# Reshaping a minibinder against a bacterial serine protease

The target was a bacterial serine protease, or possibly one domain of it: MEEVDTAVRQEELVFHTLGSQKSSIDENQITSESWIEHEDDLTFETVCGIDQRQKVLATKQMPYMAICKLYMQAPNGLNYVGSGWLTAPDRLYTAGHCVYNQGSGGWKSRIIVVPGKSGLSEPYGRYEAVEVMAVRAWIDSASTRYDMGAIKLNKPVVHGQFITPAVEDPNVAEVCGYPADRDNGIFQYRMSDNLIKNEGRFYYQADTFGGQSGSPLLRNRSTAVGIHNYGGCPNKSSDLYQEFIDGVAHW

The starting minibinder was: RSLTLDPGLSAAEKSQALLDNGFIPRPEFDQLMGLVADADAASEARGAPLFADIDDIIKELIAYESR

The two are predicted to dock like this:
């Protein structure tokens, strides 16, 4: 009976409950590049041609109200930033390395989620991660295809809006998140580009920067198809798969 | 730097002042003008909250540039 589970479960979802004791996060002391496990795969400071990223002003409208700034602390006390998006009132997707990174001690010890942040304005307040999830293949072998994660919040976000995840292969998407190279990472920026898909990853030239890890690839105003996880020329994201979507939905 | 806007200005006039004073570039001005057009086209019940949101955006842009 136990031998029936001998197959390699690369796509298995691994859940982790965060501790109740929380240290404060110094948002002015953010560690750059320390969540990068695959240095040869990442060029966080590379802009592909002329930078055409546009600041998003109306973050009280969809999809932007569902896109979140993340402030994170690792077990070693270092502070990190990232992006994510709500897929239910109390759940969001992000990059696997935002919730789990072997180089910083494994699971993050604290994550603060700020939906629709725009500059100094936080119209929907702040939320705490109480549970996190990452894919087995990311945790066990740092598989970049599976650099995917999710967060369950301590309470539903007050606006109740979210972006539907889907398993689709569109030709164009918009990447939208909080790049650290613009406005100290406190404004959303968006850029659209053509997608090329290969072996479960999307590739694109739309400019991104560190802090955008976990940003959605938006097919339209209500649907996302991928999780941005690596910068460079080209930039890269993980395609979604149905077990991931179902697992977060039934969490 | 700072910018103090006459509270009697319309949302369109405030947006133009941000552009003219270099607080925002043309693409952000175009976004604001699109929001103004949407608010103008909306019913009274929907238009007032949209104008309030535009005013908040303008205040945030000024506050950020004034740091």
């Amino acid at each position: 009976m136990e031998e029936v589970d001998t197959a390699v479960r690369q796509e298995e979802l691994v859940f982790h409950t965060l501790g109740s004791q929380k240290s404060s996060i110094d948002e002015n002391q953010i560690t750059s590049e320390s969540w990068i496990e695959h240095e040869d795969d990442l060029t966080f400071e590379t802009v592909c041609g002329i930078d055409q990223r546009q600041k998003v002003l109306a973050t009280k409208q969809m999809p932007y109200m569902a896109i979140c700034k993340l402030y994170m602390q690792a077990p070693n006390g270092l502070n990190y930033v990232g992006s994510g998006w709500l897929t239910a009132p109390d759940r969001l997707y992000t990059a696997g390395h935002c919730v789990y990174n072997q180089g910083s001690g494994g699971w993050k010890s604290r994550i603060i989620v700020v939906p629709g942040k725009s500059g100094l304005s936080e119209p929907y307040g702040r939320y705490e991660a109480v549970e996190v999830m990452a894919v087995r293949a990311w945790i066990d072998s740092a598989s970049t295809r599976y650099d995917m994660g999710a967060i369950k919040l301590n309470k539903p976000v007050v606006h109740g809006q979210f972006i539907t995840p889907a398993v689709e292969d569109p030709n164009v998407a918009e990447v939208c998140g909080y790049p650290a190279d613009r406005d100290n990472g406190i404004f959303q920026y968006r850029m659209s580009d053509n997608l090329i898909k290969n072996e479960g990853r999307f590739y694109y030239q739309a400019d991104t920067f560190g802090g955008q890890s976990g940003s959605p690839l938006l097919r339209n105003r209500s649907t996302a198809v991928g999780i941005h996880n690596y910068g460079g020329c080209p930039n890269k994201s993980s395609d979604l798969y149905q077990e991931f979507i179902d697992g977060v939905a039934h969490w | 730097r700072s910018l103090t806007l006459d509270p009697g200005l319309s949302a369109a006039e405030k947006s133009q002042a941000l552009l003219d004073n270099g607080f925002i570039p043309r693409p952000e001005f175009d976004q604001l003008m699109g929001l103004v057009a949407d608010a103008d086209a909306a019913s009274e019940a929907r238009g007032a909250p949209l104008f309030a949101d535009i005013d908040d955006i303008i205040k945030e842009l000024i506050a950020y540039e004034s740091r």

Every structure and binding effect described here was computed, not measured.

## Helix 2 and the loop around target Leu57

The first variant put Leu35Thr and Asp53Trp into the template, meaning the best design so far. Leu35, in helix 2, had rested against target Ala58, and Asp53, in helix 3, had formed a salt bridge with target Lys60. Introducing the pair was predicted to lower binding sharply. No reliable pose emerged, though losing a nonpolar contact and a charge pair together may have been too costly.

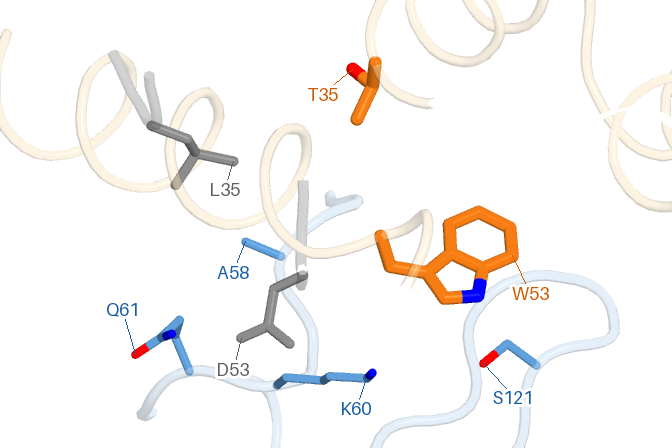
Asp53Trp and Leu35Thr near target Ala58 and Lys60, with old side chains gray, new ones orange and target residues blue. Here and below, any dashes link polar atoms that lie close in one sampled model; the text counts only contacts that most of the models share.

Next came Gln31Arg and Arg67Glu. Gln31 had hydrogen-bonded to the backbone of target Lys55 and Leu57 while leaning on the latter, and the binder's terminal Arg67 had only grazed target Leu120. This variant's predicted affinity decreased greatly. Its placement was uncertain, but arginine may be too long to reproduce glutamine's backbone bonds.

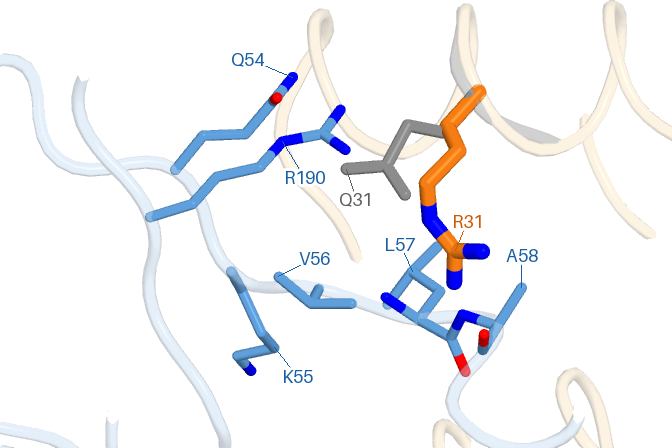
Gln31Arg laid onto the template's pose, beside target Lys55, Leu57 and Arg190.

Pro27Lys changed a helix 2 residue with no lasting target contact, while Leu35Trp enlarged the side chain facing target Ala58. Following these replacements, the binder was expected to bind much more weakly. It found no convincing pose, perhaps because tryptophan crowded the target loop or because removing proline altered the helix.

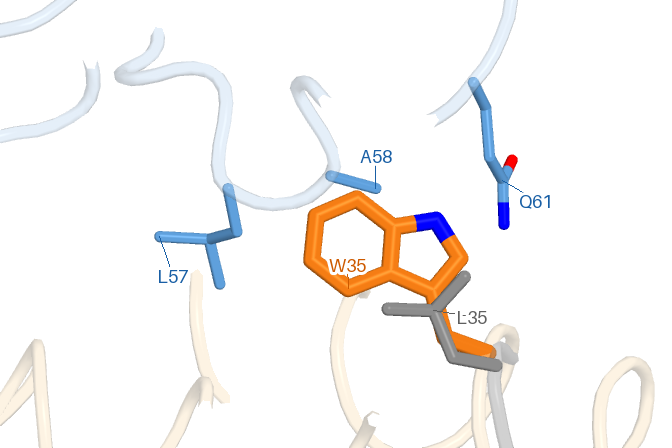
Leu35Trp overlaid on the template's pose, near target Leu57, Ala58 and Gln61.

Glu28Lys reversed a charge that had lain against target Lys55, and Gln31His replaced the amide bonded to the nearby target backbone. Once modelled, this variant bound far more weakly than the template. Its contacts could not be assigned. Repulsion between the two lysines is a plausible cause, as is a poor match between histidine's ring and that backbone.

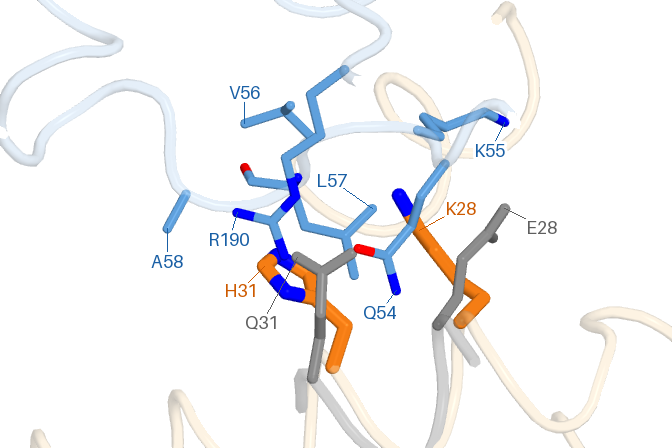
Gln31His and Glu28Lys placed on the template's pose, by target Lys55, Val56 and Leu57.

## Contacts across helices 2 and 3

Asp56Glu and Glu60Leu both fell in helix 3. Asp56 had paired with target Lys60, while Glu60 had lain along target Ser118, Gly119 and Leu120, hydrogen-bonding to the backbone of the last. After these replacements, the binder was predicted to hold on far more loosely than the template. No dependable pose was found, but leucine's side chain cannot hydrogen-bond, which may matter beside exposed backbone.

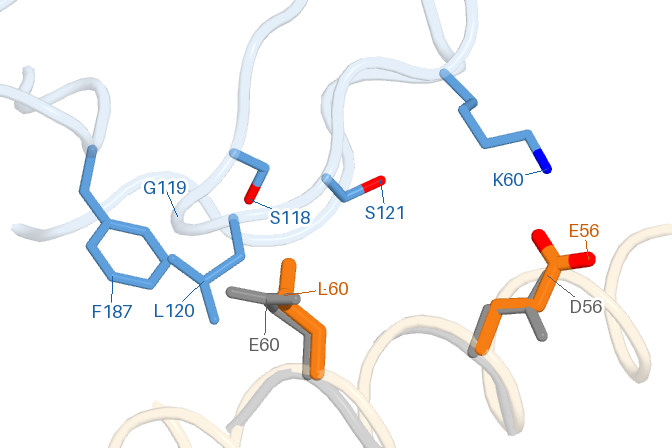
Glu60Leu and Asp56Glu laid onto the template's pose, with target Lys60, Ser118 and Leu120.

Leu35Val shortened the binder's contact with target Ala58, and Asp53Ala removed a carboxylate that had met target Lys60. The short version of the prediction: likely much worse binding. The binding mode was unresolved, and the smaller side chains may simply have fallen short of the target.

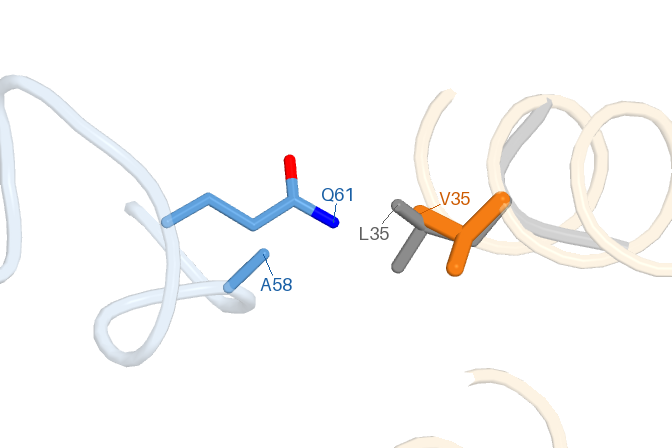
Leu35Val superimposed on the template's pose, near target Ala58 and Gln61.

Gln31Asp and Leu32Asn altered two helix 2 neighbours that had both touched target Leu57. Introducing them lowered computed binding steeply. No trustworthy pose remained. Short polar side chains would probably cover that leucine poorly, and aspartate cannot donate a hydrogen bond as glutamine does.

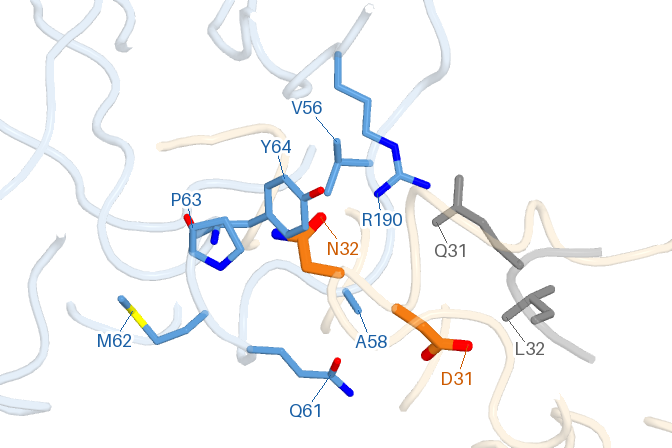
Gln31Asp and Leu32Asn set onto the template's pose, with target Val56, Ala58 and Arg190.

In helix 3, Ile57Glu was combined with Tyr64Asn. Ile57 had nestled against target Leu57 and Ala58, while Tyr64 had hydrogen-bonded to target Asp183 and covered target Ile186 and Phe187. The variant's modelled affinity fell a long way. It could not be placed with confidence, plausibly because two nonpolar patches on the target had lost their partners.

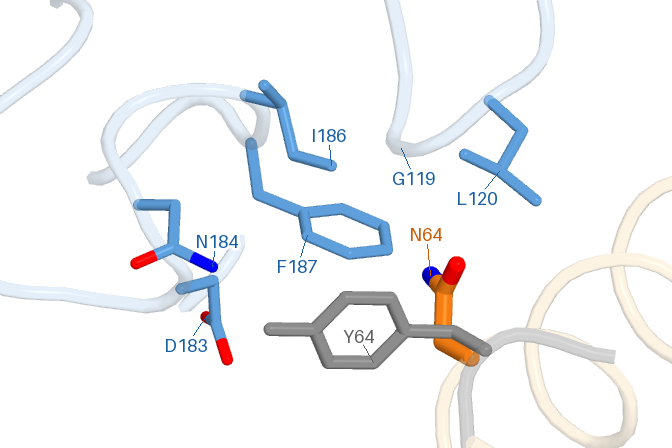
Tyr64Asn overlaid on the template's pose, beside target Asp183, Ile186 and Phe187.

Another variant carried Ile57Met, Glu60Asp and Arg67Lys. The old residues had respectively touched target Leu57 and Ala58, followed the target's Ser118 loop, and brushed target Leu120. Following these replacements, the binder was predicted to bind much more weakly. There was no reliable pose to inspect. Since each replacement preserved charge, side-chain length or shape probably mattered.

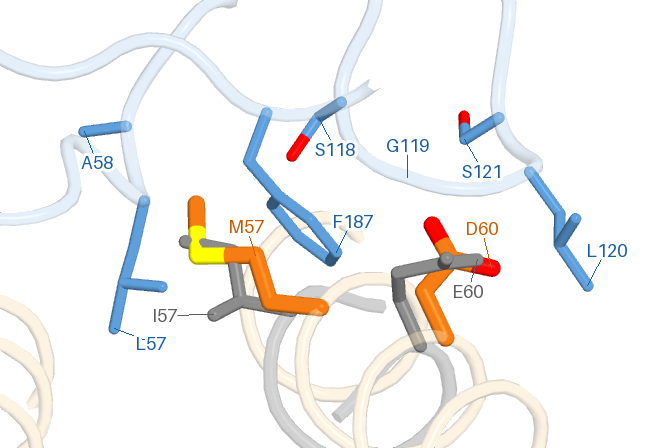
Glu60Asp and Ile57Met with target Leu57, Ala58, Ser118 and Leu120.

Asp53Glu, Leu61Phe and Tyr64Trp enlarged three helix 3 residues. Asp53 had paired with target Lys60, Leu61 had touched target Leu57, and Tyr64 had met target Asp183, Ile186 and Phe187. Once modelled, this variant bound more weakly than the template.

Glu53 traded the salt bridge for hydrogen bonds to target Gln61 and the backbone of target Thr59 and Lys60, while Phe61 still reached target Leu57. Trp64 kept only target Ile186, and binder Glu60 slipped off target Gly119. Those losses may have outweighed the new bonds.

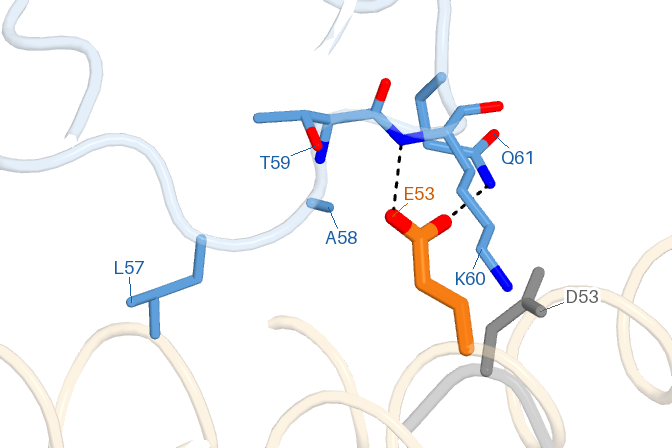
Asp53Glu beside target Ala58, Thr59, Lys60 and Gln61.

## Target Lys55 and the Ser118 loop

Glu28Asp shortened the helix 2 acid lying against target Lys55, and Arg46Glu reversed a helix 3 charge with no steady target partner. After these replacements, the binder was predicted to hold on more tightly than the template, and both were carried forward. Asp28 formed a salt bridge with target Lys55, a likely contributor. Glu46 made no lasting contact, though an indirect effect could not be excluded.

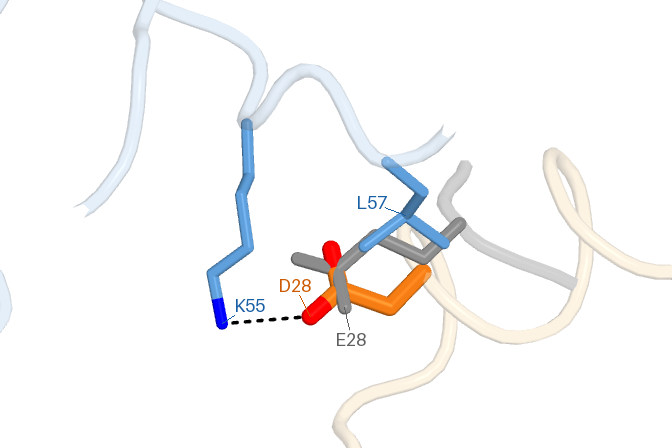
Glu28Asp next to target Lys55 and Leu57.

Ala45Asp and Glu60Asn followed, both in helix 3. In the new template, Ala45 had no regular target contact, while Glu60 touched target Gly119, Leu120 and Ser121 and bonded to the backbone of the last two. In short, the prediction was better binding, and this variant became the template.

Asn60 hydrogen-bonded to the backbone of target Ser118, Leu120 and Ser121, and binder Leu61 gained a contact with target Phe187. Asp45 stayed out of the interface. An amide both donates and accepts hydrogen bonds, which may suit this loop better than a carboxylate, though neither replacement was tried alone.

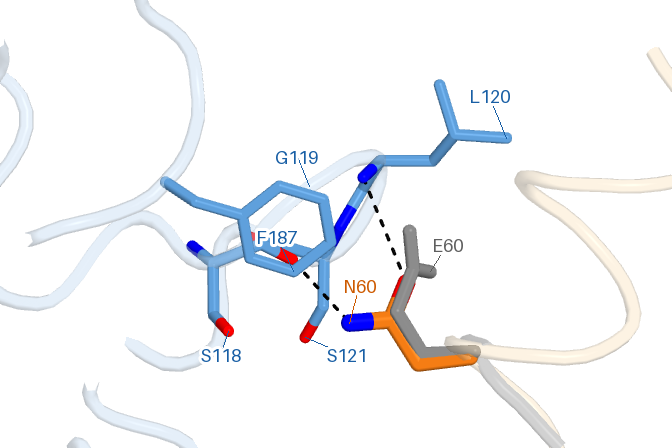
Glu60Asn with target Ser118, Gly119, Leu120 and Ser121.

Asp28Glu, Asn60Lys and Arg67Ala changed the binder's salt bridge to target Lys55, its backbone bonds along the target's Ser118 loop, and a faint contact with target Asn184. Introducing them was expected to lower binding drastically. No credible pose resulted. Lysine is long and its side chain cannot accept hydrogen bonds, so it may have been a poor substitute for asparagine.

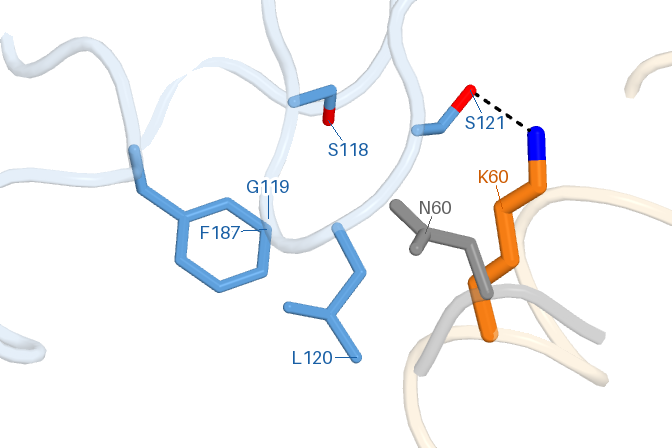
Asn60Lys near target Ser118, Leu120, Ser121 and Phe187.

Asp28Glu was then paired with Leu35Tyr, at the helix 2 positions facing target Lys55 and Ala58. This variant's predicted affinity decreased. Yet Glu28 kept the salt bridge and also touched target Leu57, while Tyr35 still met target Ala58, so the contacts did not explain the decline.

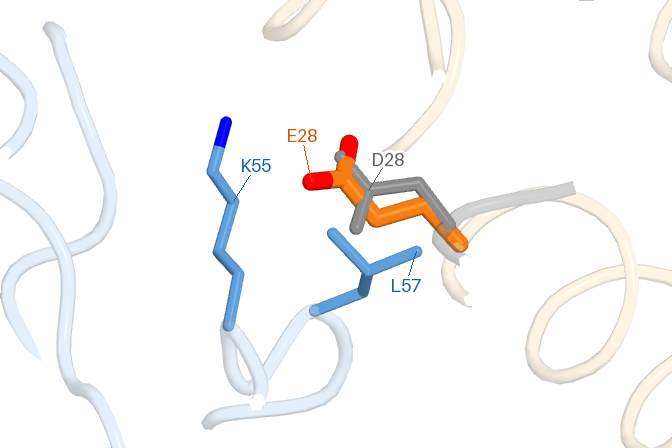
Asp28Glu beside target Lys55 and Leu57.

Asp40Glu in helix 2 came with Asp56Trp and Leu61Met in helix 3. Asp40 had no stable target contact, Asp56 by now only skimmed target Lys60, and Leu61 lay against target Leu57 and Phe187. Following these replacements, the binder was predicted to bind more strongly, and all three were kept.

Trp56 spread across target Lys60, Ser118, Ser121 and Pro123, Met61 retained leucine's partners, and Glu40 remained uninvolved. Binder Asn60 gained hydrogen bonds to target Ser118 and Ser121 but lost its bond to the backbone of target Leu120. Binder Asp28 reached target Leu57 as binder Leu32 left it, and binder Asp53 lost its salt bridge. The broad tryptophan ring spanning two target loops plausibly helped, although its share was not isolated.

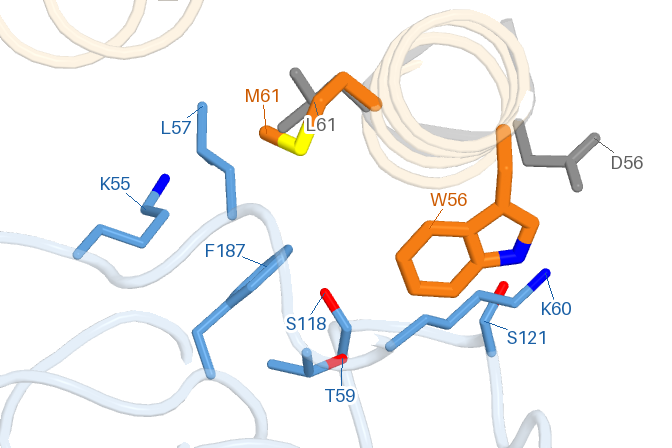
Asp56Trp and Leu61Met with target Leu57, Lys60, Ser118, Ser121 and Phe187.

## The interface as a whole

That variant was the best overall, with a confidently modelled interface and far better predicted binding than the start. It carried Glu28Asp, Asp40Glu, Ala45Asp, Arg46Glu, Asp56Trp, Glu60Asn and Leu61Met.

Its sequence was: RSLTLDPGLSAAEKSQALLDNGFIPRPDFDQLMGLVADAEAASEDEGAPLFADIDWIIKNMIAYESR

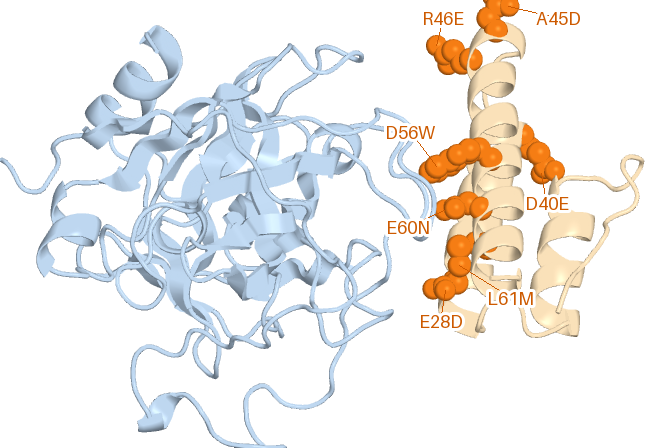
The whole final complex, with the target pale blue, the binder pale orange and side chains that differ from the start as orange spheres.

On binder helix 2, the predictions favored a short acid at position 28 for target Lys55, and glutamine at 31 for the adjoining target backbone. On helix 3, they favored a large aromatic at 56 between the target loops and a small neutral amide at 60 for target Ser118 and Ser121. Binder Ile57 and Met61 supplied nonpolar cover for target Leu57, binder Tyr64 covered target Leu120, Ile186 and Phe187, and binder Asp53 ended up hydrogen-bonded to target Gln61.

Because replacements always came in groups, the warnings are tentative. The predictions disfavored variants that replaced binder Gln31, Leu35, Asp53, Ile57 or Tyr64, put a positive charge at 28, or placed leucine, aspartate or lysine at 60. Overall, they favored amides against the target's exposed loop backbone, with closely fitted nonpolar side chains around them.